Target: NlpC/P60 domain-containing protein from Nonlabens; the sequence may be one domain of it.

Target sequence: MSFLLVFTAALVSCGSQKPQVITTKAEAQELSSQDRTTQNTNVVPTRSRRKETTSDEIESEINEEEIAESTESLTTIDAAIQYAMEYQGTRYRYGGSTNKGMDCSGLINVSFDKAGEQVPRTSMSLFQATQPIDIKEIQKGDLMFFATGRDRKKINHVALVTEVTPAEIRFIHATVSQGVTISSLNEPYWLGKYLSSGRLF

Starting binder, a 74-residue minibinder and the first running best: QEEDEKFKKLKKEFLKTLEELKKERKKLSEEEFIKKLSNVFKSFYEELEKNGSYEQQLEFNYDFIEFIMEIKKQ

In silico complex, binder last:
């Protein structure tokens, strides 16, 4: 009786589930930001450093030289974010960590390394090395972990939080479809894939 | 206190709307379902953008994210 084999063949609706469509991601990007690249690019260290120096002018002039050097130094977090921003548009490449190609954890690894902090190379090892952070406590510089594969509970993607506002949480990451880009947790695609957050320091 | 009561009422209506949408869960892909929930969130959040405090806006956004994460566990 070949009837059972026909049922098995009918069950081979093989990967016909709707793929993650580019339209959905583009729509989510539109929702996330109207000034996604321009605003982040305009947060130049020079401007931030100038404002920060002005704010600290009330400190003692006696120690101004030591304080000025400490104040002019970007925090490790701010420096890592700036280095990551320089990779925007870099194409995705599994195992990549250069401007020739970048994977998700490679972006994190190289950006922190350039900022003077050595961190783990893989999404899972980054997850294991971070302190768990409740979404209500998230800050720029925190890492966000996602499950983009078939196993909805297995971390395989990581991003670096760049900005937290009442409206949204923005992060930079290397994606297969758009390379290194800034996304928002308000985007339904990324919201659906989000699993947890962690803090390196 | 009147603003606090408006916020509580807004959240109650929002959560009620999300609960009704959960009945459509099995008819949609997860991405389509989360997109519907996110669109409802956006429409309710527009009221908070105009009239809500910074803390109310944060709370509303984080509560939505937690709602989504809880649904994904089911």

Every structure and every verdict on binding below comes from a computer prediction, not from a laboratory measurement.

Trial 1: K72W

What happens to binding of the target when the binder carries K72W? K72 sits in helix 3, where its side chain hydrogen-bonds to the backbone of the target's L191, G192 and Y194 and lies against G192.

Prediction: Binding probably deteriorates, and by a large margin. The model can't place W72 with confidence, so there are no new contacts to read. A likely reason is that bulky, uncharged tryptophan can't stand in for a slim, charged lysine here. The running best is unchanged.

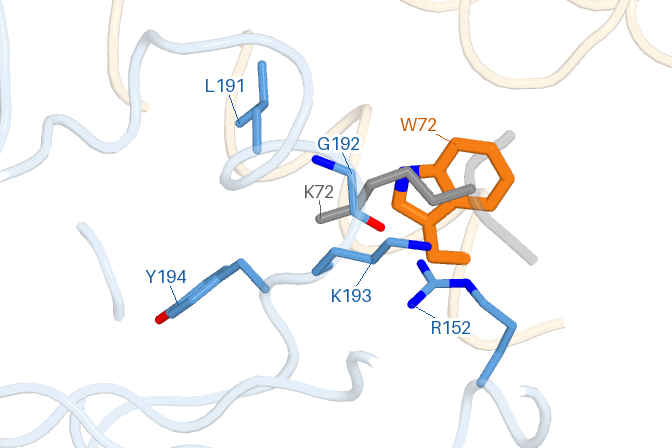
K72W, with the old side chain in gray, the new one in orange and target residues R152, L191, G192, K193 and Y194 in blue. Throughout, dashed lines are the polar contacts of just the one model drawn; some don't hold up in repeat predictions, and the text doesn't count them.

Trial 2: I34M

Tell me whether I34M leaves the binder binding the target better or worse than the running best. I34, in helix 2, nestles against the target's P188, L191 and G192.

Prediction: Worse. M34 still meets P188 and G192 but loses L191. Both side chains are greasy, so the difference probably lies in shape: the longer, floppier methionine seems to fill this spot less well. The starting binder remains the running best.

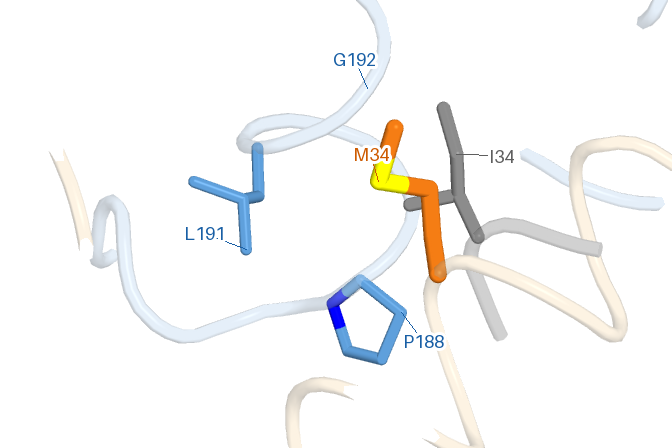
I34M beside target residues P188, L191 and G192.

Trial 3: E32V

Good or bad for binding: E32V? E32 is in helix 2 and has no lasting contact with the target.

Prediction: Neither good nor bad. V32 has no lasting contact either. Swapping a charged side chain for a greasy one probably matters little where the target is out of reach. The running best stays in place.

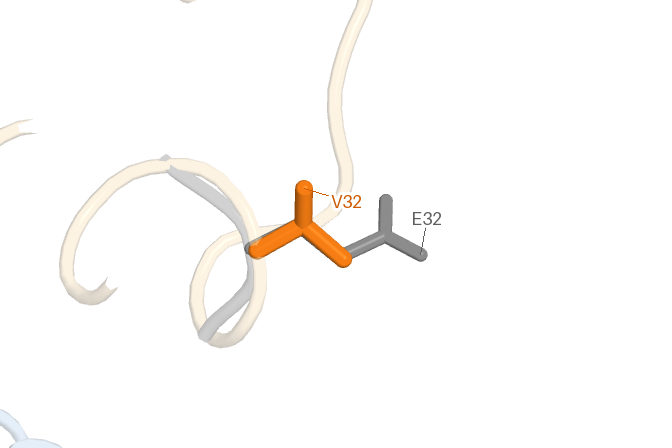
E32V, with the old binder laid onto the new pose and no target residue close enough to draw.

Trial 4: E31S + Y45D

Describe the change in predicted affinity resulting from E31S + Y45D. Both residues are in helix 2. E31 only grazes the target's Y189, while Y45 hydrogen-bonds through its side chain to the backbone of P166 and A167 and rests on A167.

Prediction: Predicted affinity falls. Neither S31 nor D45 keeps a lasting contact, and the binder's N61 loses its hydrogen bond to the A167 backbone. Small, charged aspartate probably can't replace tyrosine's broad aromatic surface, though the pair was tested together and the blame can't be divided. The candidate is set aside.

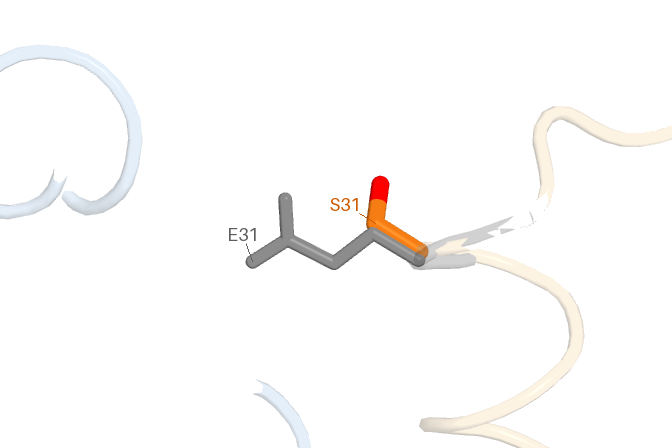
E31S, with the old binder laid onto the new pose and no target residue close enough to draw.

Trial 5: E30S

What happens to binding of the target when the binder carries E30S? E30, in helix 2, forms a salt bridge with the target's R152.

Prediction: Binding probably stays level. S30 has only a marginal contact with R152, as expected of a short side chain with no charge. That salt bridge therefore seems to add little to predicted binding. The running best does not change.

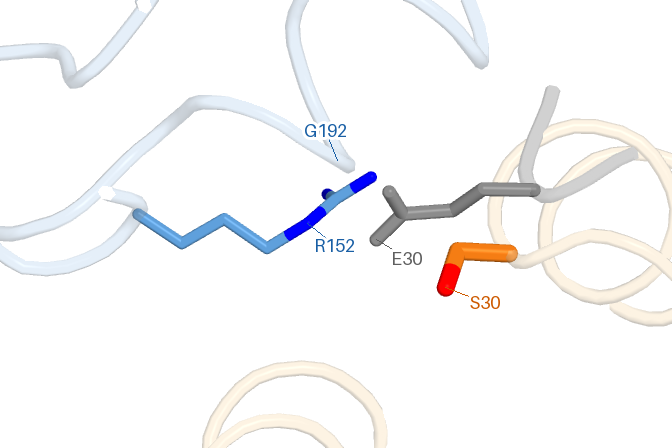
E30S beside target residues R152 and G192.

Trial 6: Y45K + Y54S

Tell me whether Y45K + Y54S leaves the binder binding the target better or worse than the running best. Y45 (helix 2) hydrogen-bonds to the backbone of the target's P166 and A167 and rests on A167; Y54 (helix 3) lies against P166.

Prediction: Much worse. K45 keeps its A167 contacts but loses the bond to P166, and S54 still touches P166. The binder's E30 gains contact with R152, yet N61 loses both of its backbone hydrogen bonds. Giving up two aromatic side chains at once is a plausible cause, but the mutations can't be separated. The running best stands.

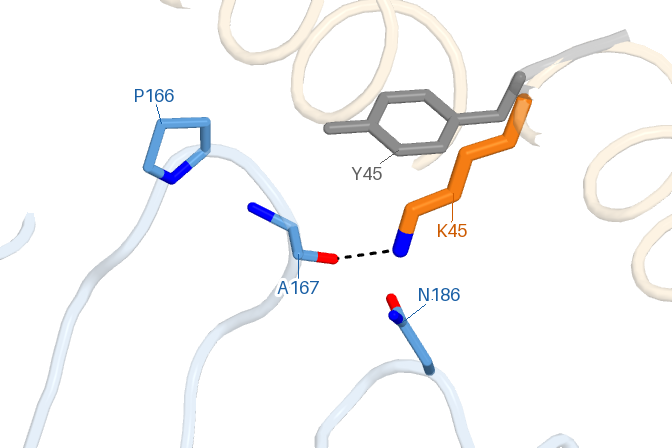
Y45K beside target residues P166, A167 and N186.

Trial 7: E32Q

Good or bad for binding: E32Q? This is helix 2 again, at the position where E32 has no lasting contact with the target.

Prediction: Neither good nor bad. Q32 makes no lasting contact. Like valine before it, glutamine changes little, which fits a position that faces away from the target. The running best is kept.

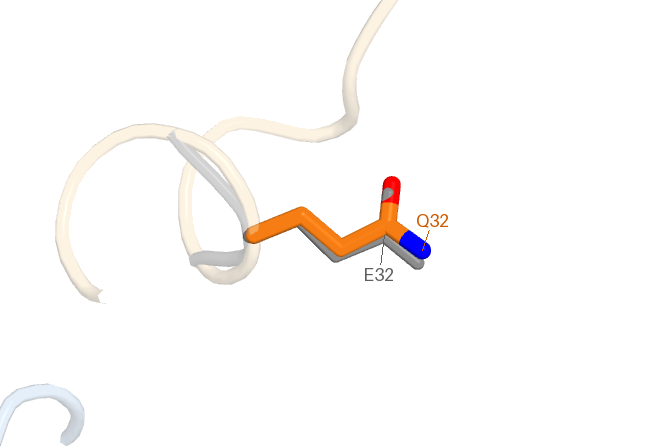
E32Q, with the old binder laid onto the new pose and no target residue close enough to draw.

Trial 8: F14L + N61Y

Describe the change in predicted affinity resulting from F14L + N61Y. F14, in helix 1, has no lasting contact with the target. N61, in helix 3, hydrogen-bonds through its side chain to the backbone of P166 and A167.

Prediction: Predicted affinity rises, and this candidate becomes the running best. L14 still touches nothing on the target. Y61 now lies against P166, A167, E168, I169 and N186, with hydrogen bonds to N186 and to the I169 backbone, and the binder's E31 gains P188. Tyrosine's larger surface probably helps, though the mutations came as a pair.

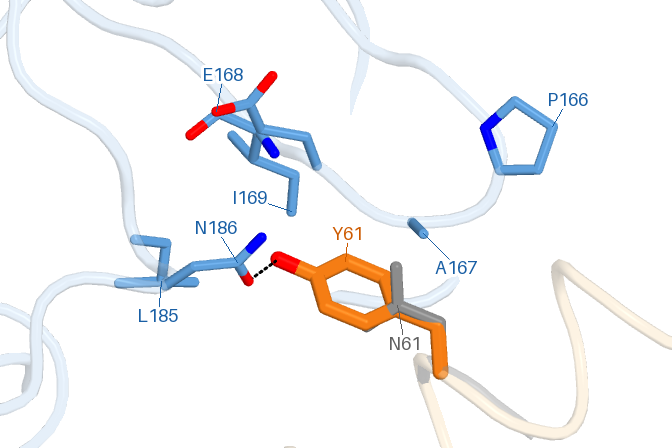
N61Y beside target residues P166, A167, E168, I169, L185 and N186, with the old binder laid onto the new pose.

Trial 9: K35P + E66Y

What happens to binding of the target when the binder carries K35P + E66Y? K35 (helix 2) touches the target's P188. E66 (helix 3) forms a salt bridge with K136 and touches I135 and K136, but sits near the like-charged D134.

Prediction: Binding probably deteriorates. P35 keeps P188. Y66 gains a hydrogen bond to D134 but gives up the salt bridge, while E31 loses P188 and Y189 and Y61 loses P166. Proline tends to disrupt helices, which may contribute, but the two mutations can't be told apart. The trial 8 candidate remains the running best.

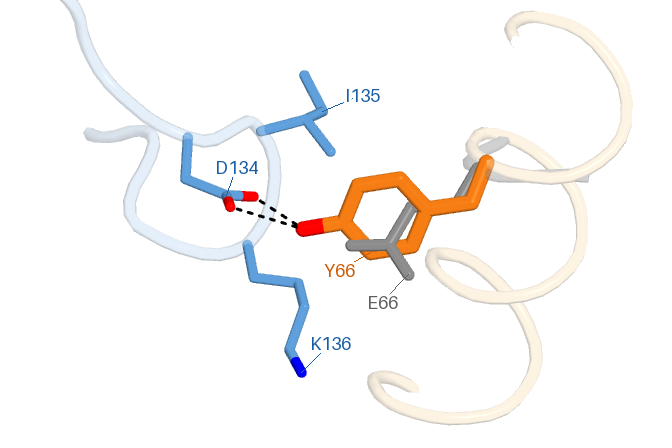
E66Y beside target residues D134, I135 and K136, with the old binder laid onto the new pose.

Trial 10: Y54S + Q57L

Tell me whether Y54S + Q57L leaves the binder binding the target better or worse than the running best. Both residues are in helix 3, and both rest on the target's P166.

Prediction: Worse. S54 and L57 each keep only a faint contact with P166. E31 loses P188, Y61 loses P166, and the binder's R25 ends up near the target's R152, positive beside positive. The weakened cover over P166 is a likely cause, with the share of each mutation unknown. The running best holds.

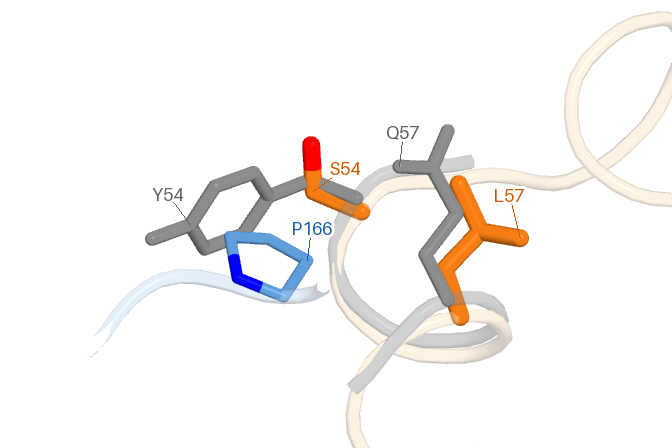
Y54S and Q57L beside target residue P166, with the old binder laid onto the new pose.

Trial 11: I34Q + Y62E

Good or bad for binding: I34Q + Y62E? I34 (helix 2) rests on the target's P188 and L191; Y62 (helix 3) rests on K136.

Prediction: Bad, by a wide margin. Neither new residue can be placed with confidence. Polar glutamine probably suits the greasy patch at P188 and L191 poorly, but the pair leaves each mutation's share open. The running best is unchanged.

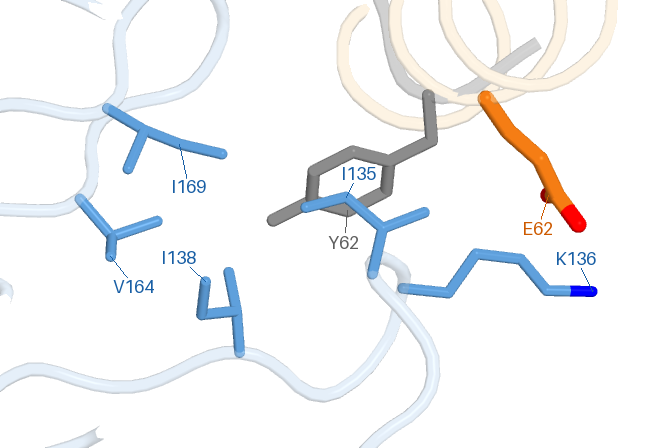
Y62E beside target residues I135, K136, I138, V164 and I169, with the variant laid onto the earlier pose.

Trial 12: E31M + E66D

Describe the change in predicted affinity resulting from E31M + E66D. E31 (helix 2) touches the target's P188 and Y189. E66 (helix 3) bridges to K136 and touches I135 and K136, with D134 close by.

Prediction: Predicted affinity falls steeply. M31 keeps both contacts, and D66 keeps its salt bridge but loses its packing. The whole pose shifts, with Y61 losing P166 and I65 losing L191. Aspartate's shorter side chain may be part of the cause, but the pair hides which mutation matters. The trial 8 candidate stays on top.

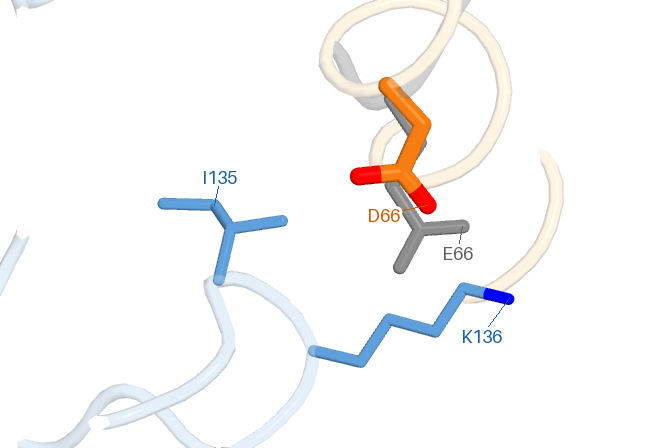
E66D beside target residues I135 and K136, with the old binder laid onto the new pose.

Trial 13: L58K

What happens to binding of the target when the binder carries L58K? L58, in helix 3, rests on the target's P166.

Prediction: Binding probably improves, and L58K joins the running best. K58 still rests on P166. Nearby, Y62 gains a hydrogen bond to the T165 backbone and contact with I169, while Y61 loses its bond to the I169 backbone and F64 loses L191. With gains and losses mixed, the contacts don't clearly explain the improvement.

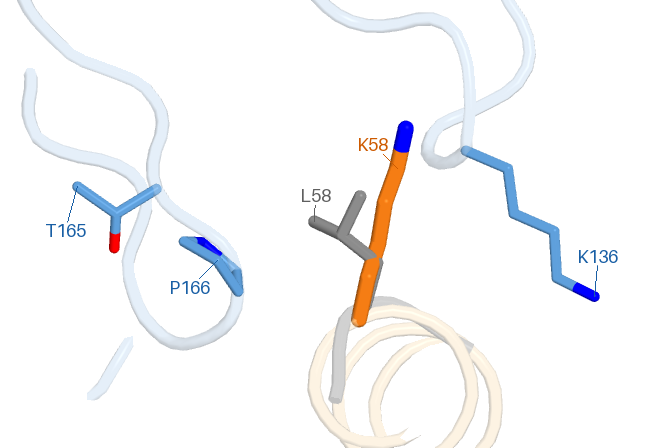
L58K beside target residues K136, T165 and P166.

Trial 14: E31A + Y61P

Tell me whether E31A + Y61P leaves the binder binding the target better or worse than the running best. E31 (helix 2) touches the target's P188 and Y189. Y61 (helix 3) covers P166, A167, E168, I169 and N186 and hydrogen-bonds to N186.

Prediction: Much worse. Neither new residue can be placed with confidence. Proline removes the aromatic ring and tends to break helices, a likely problem, though E31A came along with it. The trial 13 candidate remains the running best.

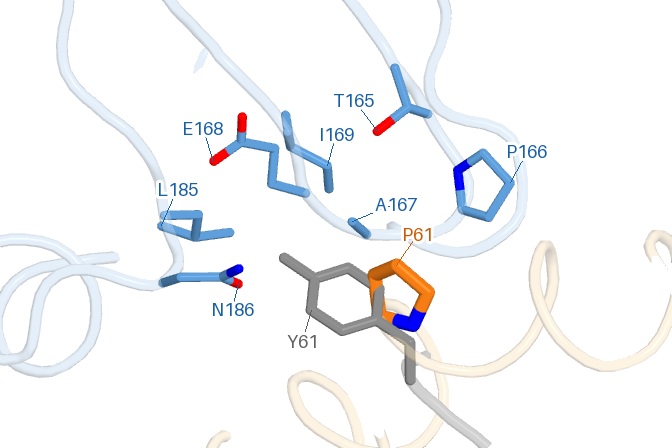
Y61P beside target residues T165, P166, A167, E168, I169, L185 and N186.

Trial 15: S38I + F41W

Good or bad for binding: S38I + F41W? Both are in helix 2. S38 only grazes the target's L191, and F41 has no lasting contact.

Prediction: Good, and the pair enters the running best. I38 now rests on P188 and L191, and W41 reaches A167; Y62 loses its bond to the T165 backbone. Larger, greasy side chains probably suit this greasy surface, though the pair doesn't show which mutation counts for more.

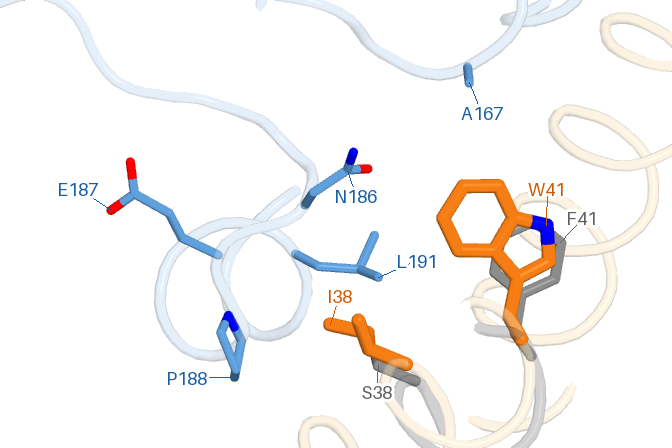
S38I and F41W beside target residues A167, N186, E187, P188 and L191.

Trial 16: E31L + W41F

Describe the change in predicted affinity resulting from E31L + W41F. Both are in helix 2: E31 touches the target's P188 and Y189, and W41 rests on A167.

Prediction: Predicted affinity falls. L31 keeps both contacts, but F41 has no lasting hold on A167, and E30 loses G192. Phenylalanine's smaller ring probably falls short, although E31L may share the blame. The trial 15 candidate remains the running best.

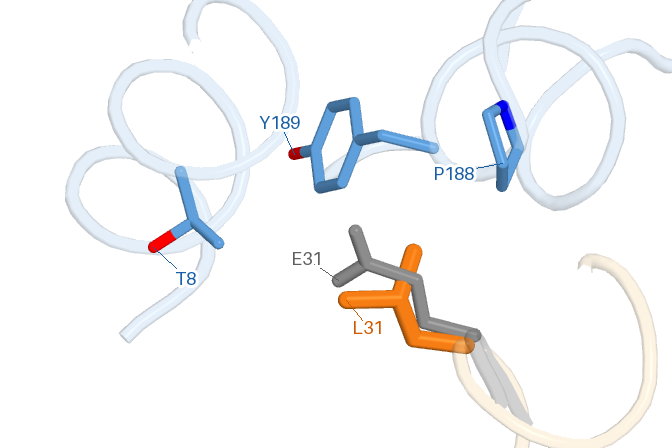
E31L beside target residues T8, P188 and Y189, with the old binder laid onto the new pose.

Trial 17: E30W

What happens to binding of the target when the binder carries E30W? E30, in helix 2, has a salt bridge with the target's R152 and touches G192.

Prediction: Binding probably stays level. W30 rests on R152 and G192 and hydrogen-bonds to the G192 backbone, while I65 loses L185. The new contacts probably just offset the lost charge pairing. The running best is unchanged.

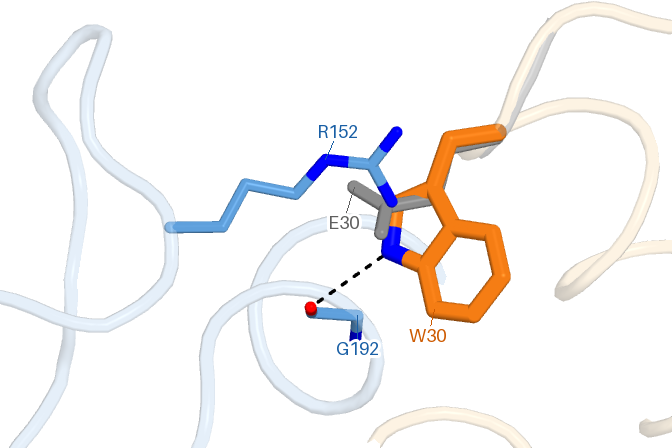
E30W beside target residues R152 and G192, with the old binder laid onto the new pose.

Trial 18: Y61N

Tell me whether Y61N leaves the binder binding the target better or worse than the running best. Y61, in helix 3, covers the target's P166, A167, E168, I169 and N186 and hydrogen-bonds to N186.

Prediction: Much worse. N61 keeps only a hydrogen bond to the P166 backbone and contact with A167. The pose shifts, and E30 loses G192, Y62 loses I138 and I65 loses L191. Asparagine is probably too small to cover this surface. As a single mutation, this ties the loss to position 61.

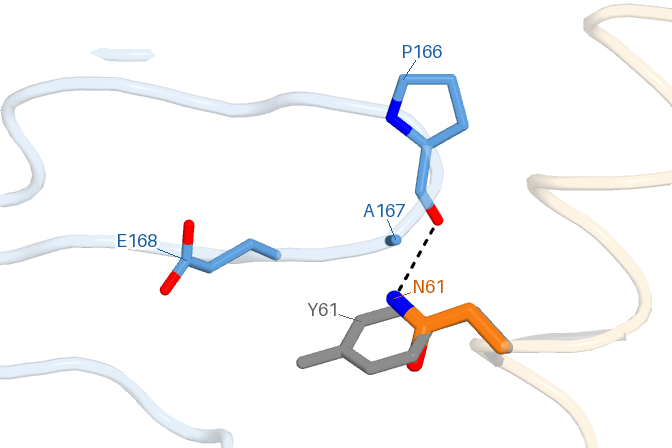
Y61N beside target residues P166, A167 and E168, with the old binder laid onto the new pose.

The overall best

The trial 15 candidate finishes on top, carrying F14L + S38I + F41W + L58K + N61Y, and its predicted binding is far better than the starting binder's.

Final binder: QEEDEKFKKLKKELLKTLEELKKERKKLSEEEFIKKLINVWKSFYEELEKNGSYEQQKEFYYDFIEFIMEIKKQ

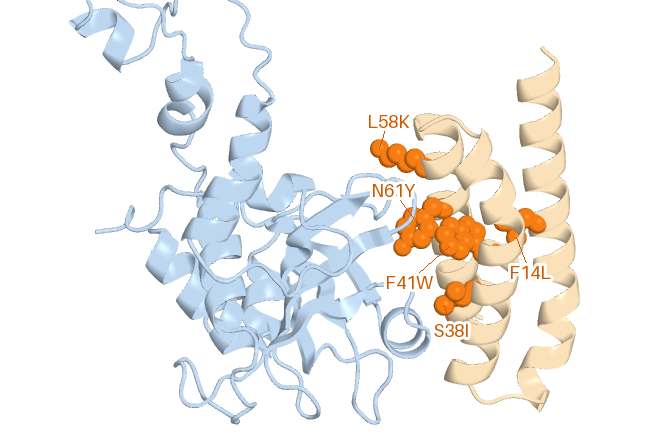
The whole final complex, with the target in pale blue, the binder in pale orange and the side chains that differ from the start as orange spheres.

What this target wants from a binder

The predictions favor two neighboring helices with different jobs. Helix 2 should offer greasy side chains to the target's P188 and L191: isoleucine at 34, where methionine alone does worse, and probably isoleucine at 38. Tryptophan at 41 looks useful against A167, though it was only ever tested alongside another mutation.

In helix 3, position 61 carries the most weight. It wants tyrosine, large and aromatic yet able to hydrogen-bond, to cover P166 through I169 and N186; asparagine is far too little. Position 72 wants lysine, for the backbone around L191 to Y194. Lysine also beats leucine at 58, for reasons the contacts leave open.

Some advice is softer, because the mutations came in pairs. Keeping tyrosine at 45, 54 and 62 and glutamate at 66, near K136, looks prudent, since every pair that changed them did worse. The same holds for glutamate at 31. Positions 30 and 32 look tolerant.

What to avoid: tryptophan at 72, small side chains at 61 and, more tentatively, proline within these helices or polar side chains facing P188 and L191.